Designing a minibinder against an Enterococcaceae RNA helicase

The target is an RNA helicase from Enterococcaceae, or possibly one domain of it.

Target sequence: MSKKEKADTLEQSKEIEIINCGLIMPIAPMPGYTSNQFNDVKSILVDAIESIKDYNFKPRLVSDSKGEVDIIHKSIVNNIYDDQIVVVDISGKNGNVMLELGLRLAFDKPLVIIKDDKTDYMFDISMIEHINYPSDLRHNEIEIFKKKLVEKVVKTYKKSIDDSKYSPFLQHFQHIKVKGIGEQNIEQSQMLEIILAKISHIEDRTILQDKNLHDKVRINRNSVNFSTSPEPISKSEIIKHFTIGWDPSEIPNSIKDMKENETKYIRFISEINKIVFANAIHITDRMMASLLVEIKNSIL

Starting minibinder, 77 residues: MEETEEERREREERARRRFELRMQLLNFVFYLYGQYLIEKAAEGKFGKSAYDVFKEFQDLKEFSRKLIEKQYEEELK

Predicted starting complex, target first:
Amino acid sequence: MSKKEKADTLEQSKEIEIINCGLIMPIAPMPGYTSNQFNDVKSILVDAIESIKDYNFKPRLVSDSKGEVDIIHKSIVNNIYDDQIVVVDISGKNGNVMLELGLRLAFDKPLVIIKDDKTDYMFDISMIEHINYPSDLRHNEIEIFKKKLVEKVVKTYKKSIDDSKYSPFLQHFQHIKVKGIGEQNIEQSQMLEIILAKISHIEDRTILQDKNLHDKVRINRNSVNFSTSPEPISKSEIIKHFTIGWDPSEIPNSIKDMKENETKYIRFISEINKIVFANAIHITDRMMASLLVEIKNSIL
Amino acid sequence: MEETEEERREREERARRRFELRMQLLNFVFYLYGQYLIEKAAEGKFGKSAYDVFKEFQDLKEFSRKLIEKQYEEELK
Repeated sequence: MSKKEKADTLEQSKEIEIINCGLIMPIAPMPGYTSNQFNDVKSILVDAIESIKDYNFKPRLVSDSKGEVDIIHKSIVNNIYDDQIVVVDISGKNGNVMLELGLRLAFDKPLVIIKDDKTDYMFDISMIEHINYPSDLRHNEIEIFKKKLVEKVVKTYKKSIDDSKYSPFLQHFQHIKVKGIGEQNIEQSQMLEIILAKISHIEDRTILQDKNLHDKVRINRNSVNFSTSPEPISKSEIIKHFTIGWDPSEIPNSIKDMKENETKYIRFISEINKIVFANAIHITDRMMASLLVEIKNSIL
Repeated sequence: MEETEEERREREERARRRFELRMQLLNFVFYLYGQYLIEKAAEGKFGKSAYDVFKEFQDLKEFSRKLIEKQYEEELK
């Protein structure tokens, strides 16, 4: 293949190749927002992204968030991981959107953040530009927004394929020791902000001045060995967690008992969930059955 | 195309640091969201027991961790 023929082939492949542009945005109505308003925003985003001639972007929703109480399917996580670029609309700080943003940031993959003019700027991710649009969707202001969006999407994607060191978020953090989170009734819409605030708290100095960041503010002691342990938590450490402040009547007699009486055992289920996710451990039915017996015995 | 030995070491160290940071943030995200899901399951919002929701969420976290492991392996190449 001549050099010209190879270059022509690569150019054709780029123009034919579909590049997924995931849209992470609210869909269901929430205070101050209707579903029709979100549908209009989606149409604006689709129109803007499809107008891009530099690349064959295919805009599409990454999730079908029909309400605040859906479990995220593995296919949604795949889309958040695989899409070559994502546009995230944080307007109204919808809880599912904020979780999906958190996942995208954890994957450290290309994204563009947008918000309406009624939604506060997220200072903790200020290294990622927020592009504003008018909440009333006024035509002249929307046309300006669409131009900015197109420029940012193209520039962000191009940087991601041209720079092998590309890291839009995590390059600013050498070590993350997560501070403990007290027992709280946290609305889903606040979860990502809490996560980012805790990351920022661990980095108590400006990123540019960070040297030898090896001492961290301690994680909340109510969180069992949260994210600072290099090894999985042992069964004996889990059992020990339940030695203080627990009554045997709060521990299920069996998995069957737990599933049939969830209101009675919700404190236990919630606490075991905290332990599992703080320590990157997987509990099988067999291990749970063993734990229930051993925990009850340890309290007595 | 031809990577120097120094460039290779830099790439491998960068990949390792990014892997560790991704895993820490992922664990944190799942810790917070898991509490929310358990509470909603106990309120009957999923039509499943809270324990079954907890197990499904464990599987989702493990799936997400494998994606980060795959990303790390790709960056080492």

Every structure and binding effect described here is predicted by computation rather than measured.

The first step makes two substitutions in the binder's first helix, V29I and A42L. V29 rests against target residues G102, L103 and I195, while A42 touches the target's I266. The modelled interface improves, and this variant becomes the template, the best design so far and the basis for further substitutions. I29 stays against G102 and I195, and L42 reaches the target's E262 as well as I266. Larger aliphatic side chains may fill the space better, though neither substitution can be credited alone.

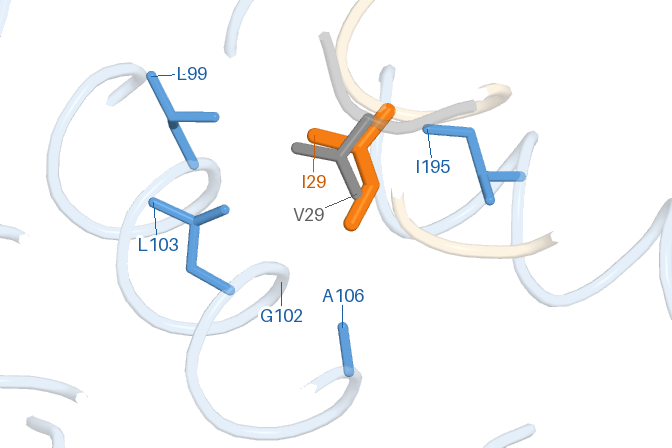
V29I, with the old side chain in gray, the new one in orange, and target residues L99, G102, L103, A106 and I195 in blue. The close-ups each come from a single predicted structure, whose polar contacts are dashed; some don't hold up in repeat predictions, and the text doesn't count them.

L67V shortens a leucine in the binder's second helix that lies against the target's Y81 and F107. The modelled interface is essentially unchanged, so the template keeps leucine. Valine touches the same aromatic residues, suggesting that either branched hydrocarbon can cover this patch.

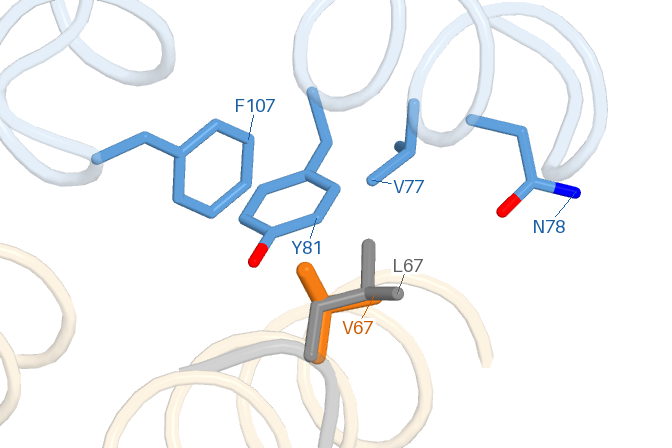
L67V beside target residues V77, N78, Y81 and F107.

Next, V53I enlarges a second-helix valine that touches the target's I71. The step is computed to be neutral and is not kept. Isoleucine also meets only I71, so its extra carbon apparently finds nothing new to bury.

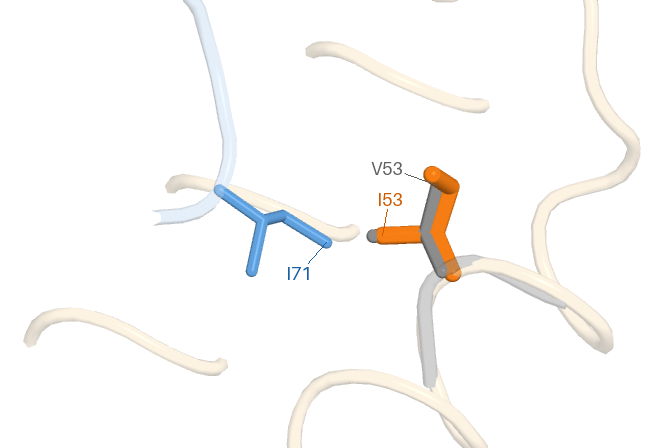
V53I and the target's I71.

N27D puts a negative charge in the first helix, where asparagine contacts the target's F226 and hydrogen bonds to the backbone of S227. The modelled interface holds level, and N27 stays. Aspartate retains the F226 contact but loses the hydrogen bond, which therefore seems to contribute little.

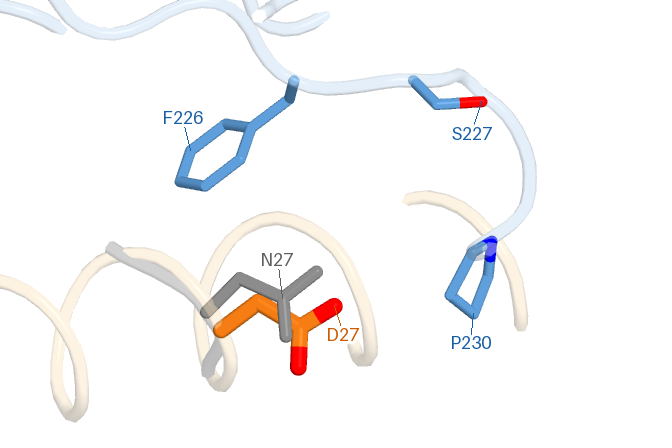
N27D near target residues F226, S227 and P230.

Y33F removes the hydroxyl from a first-helix tyrosine that sits among the target's L99, Q188 and M191 and hydrogen bonds to the Q188 backbone. The computed effect is negligible, leaving the template as it is. Phenylalanine gives up that bond and settles against target residues M98, L99 and M191. In such nonpolar company, the ring probably matters more than the hydroxyl.

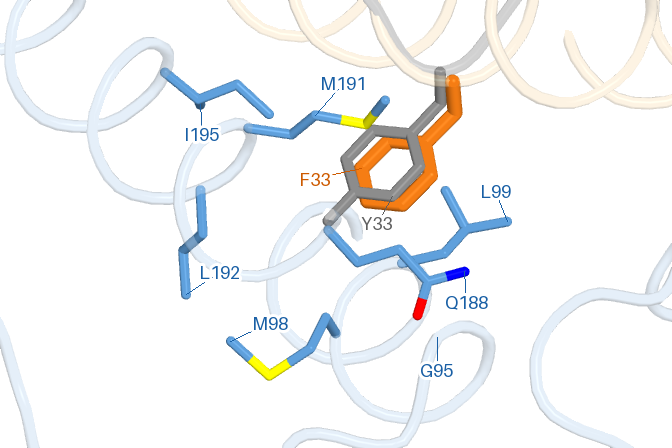
Y33F among target residues including M98, L99, Q188 and M191.

One position along, G34A adds a methyl group where glycine only grazes the target's N273 and F277. The modelled interface neither improves nor deteriorates, and glycine is retained. Alanine leans on F277 and makes a backbone hydrogen bond to N273. Losses elsewhere, including a hydrogen bond from binder K61 to the backbone of target N279, may offset these gains.

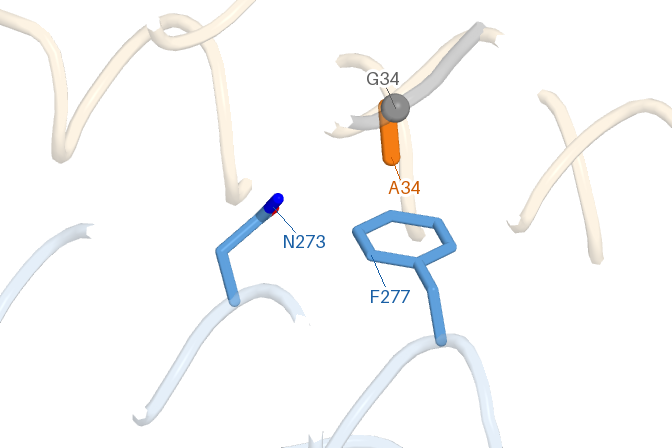
G34A facing target residues N273 and F277.

E74K reverses a charge near the end of the binder's second helix, where glutamate makes only glancing contact with the target's Y81. This is computed to make no real difference and is set aside. The lysine finds no lasting partner on the target, so the position is probably too peripheral for its charge to matter.

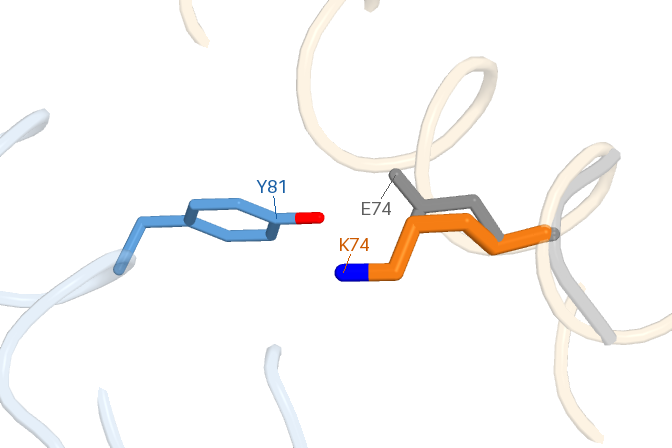
Binder substitution E74K and the target's Y81.

The next step pairs F54M with Q71V in the second helix. F54 lies against the target's N273, V276 and F277, while Q71 touches target Y81 and hydrogen bonds to the backbone of target F107. Together they are computed to be neutral, and neither is carried forward. Methionine keeps the phenylalanine's partners, while valine keeps Y81 but loses the hydrogen bond. The binder also shifts on the target and trades contacts along its first helix, so the result may conceal opposing effects.

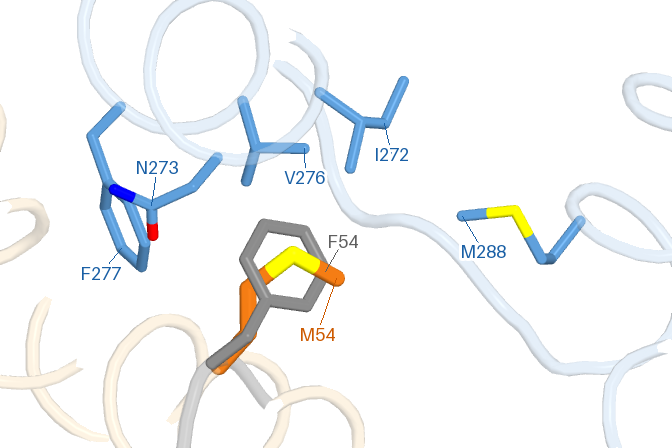
F54M with target residues I272, N273, V276, F277 and M288.

R18V replaces a first-helix arginine that hydrogen bonds to the backbone of the target's K165. Little changes in the quality of the modelled interface, and the template keeps arginine. Valine merely brushes target L170, which suggests that the arginine's bond is dispensable.

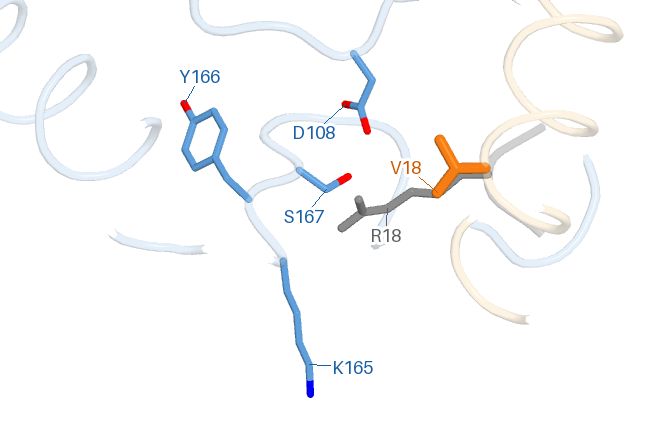
R18V near target residues D108, K165, Y166 and S167.

F46P and Q58F are then made together. F46, in the loop between the binder's helices, covers the target's V69, D70 and I71. Q58 contacts target V276, F277, H282 and I283 and hydrogen bonds to the I283 backbone. The pair is computed to be strongly unfavorable and is dropped. The variant cannot be placed reliably on the target, so there are no new contacts to interpret. Proline removes an aromatic ring and constrains the loop, while phenylalanine at 58 adds bulk and cannot form a side-chain hydrogen bond. Either or both could be responsible.

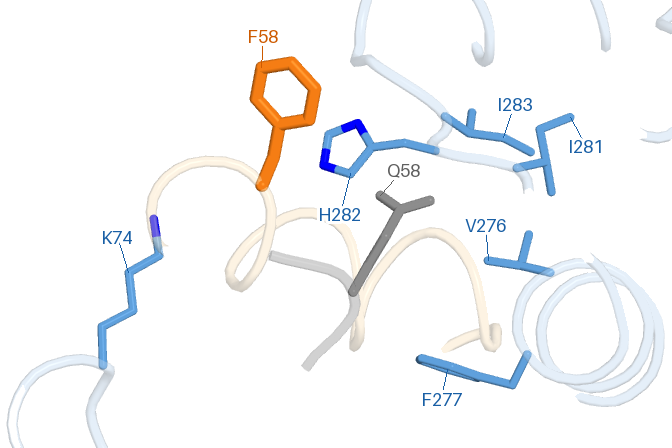
Q58F, laid onto the template's pose, with target residues including V276, F277, H282 and I283.

F28L exchanges a ring for a smaller, branched side chain in the first helix, where phenylalanine contacts the target's V178, I181, I195, K198 and F226. The substitution is computed to be favorable and joins the template. Leucine keeps V178, I195 and F226 and picks up target I199. Elsewhere, binder L37 meets target I71, and binder Q24 hydrogen bonds to the backbone of target T228. Leucine's shape may suit this largely aliphatic pocket better than a flat ring does.

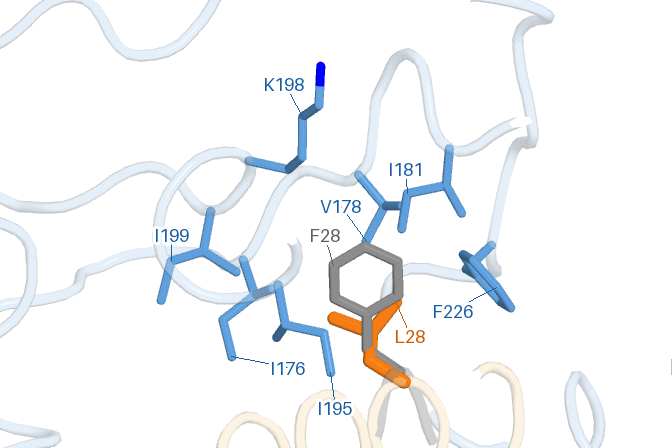
F28L among target residues including V178, I181, I195, K198, I199 and F226.

F57Y adds a hydroxyl to a second-helix phenylalanine that rests on the target's F277. The modelled interface improves, and tyrosine is carried forward. It still rests on F277 and shows no hydrogen bond to the target, so its own contacts do not explain the gain. Small adjustments elsewhere may contribute: binder L26, L28 and L32 gain contact with target A106, I181 and I186, respectively, although other contacts disappear.

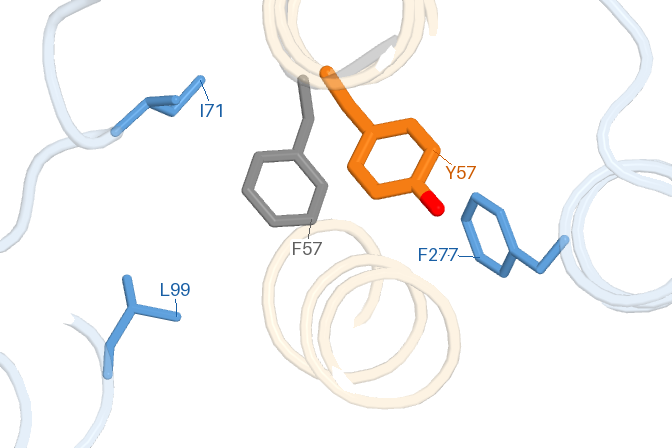
F57Y with target residues I71, L99 and F277.

L60K introduces a positive charge in the second helix, where leucine sits against the target's I72 and K74. Here the modelled interface deteriorates, so leucine stays. Lysine keeps those partners, adds target H73 and hydrogen bonds to the I72 backbone, while binder R22 and L26 lose touch with target A106. The cost of partly burying a charge beside the target's own K74 may outweigh the added contacts.

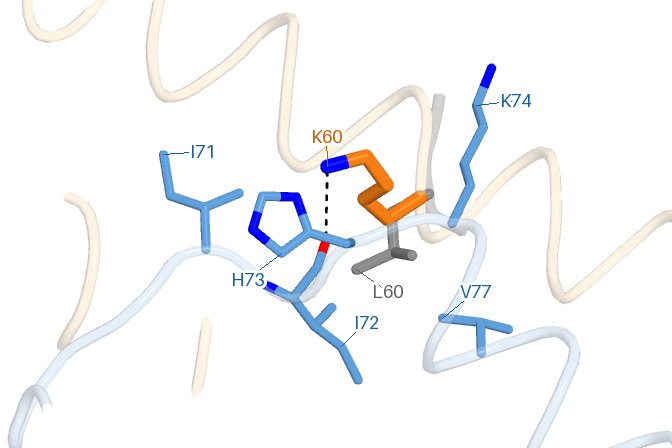
L60K beside target residues I71, I72, H73, K74 and V77.

Q24R places a longer, charged side chain in the first helix, where glutamine hydrogen bonds to the backbone of the target's I176. The modelled interface deteriorates sharply, and the template keeps glutamine. Arginine bonds to target S189 instead, and binder L21 loses contact with target H175 and I176. A plausible reading is that accommodating arginine disturbs how this target loop lies along the helix.

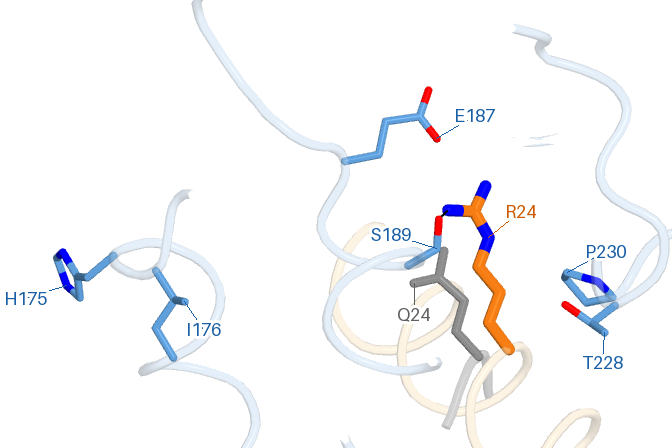
Q24R with target residues including H175, I176, E187 and S189.

The best design overall carries F28L, V29I, A42L and F57Y, and its modelled interface is both confidently predicted and greatly improved over the start.

Final sequence: MEETEEERREREERARRRFELRMQLLNLIFYLYGQYLIEKALEGKFGKSAYDVFKEYQDLKEFSRKLIEKQYEEELK

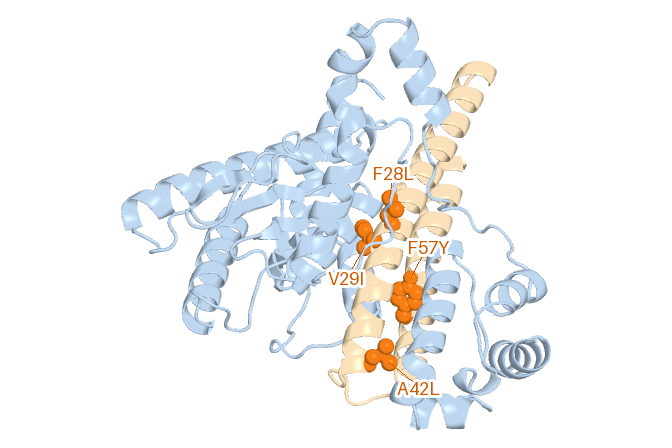
The final complex, with the target in pale blue, the binder in pale orange, and the side chains that differ from the start as orange spheres.

The predictions favor a binder that offers this target a long, mostly hydrophobic face on both helices. On the first, they prefer leucine to phenylalanine at 28, against target V178, I181, I195 and F226. They also favor the combination of isoleucine at 29, against target G102 and I195, and leucine at 42, against target E262 and I266. On the second helix, they prefer tyrosine to phenylalanine at 57, beside target F277, and leucine to lysine at 60, beside target I72 and K74. Binder L25, Y31, Y51 and F63 add further packing, and binder D52 and K55 form salt bridges with target K259 and D285, though no step tests these residues.

There appears to be room for either tyrosine or phenylalanine at binder position 33 and for similar aliphatic side chains at 53 and 67, while the substitutions tried at 18, 27, 34 and 74 have little computed effect. The predictions argue against lysine at 60 and, more strongly, against arginine at 24, where neutral glutamine reaches the target backbone. They also favor keeping the aromatic F46 and the hydrogen-bonding Q58 over replacing them together with proline and phenylalanine.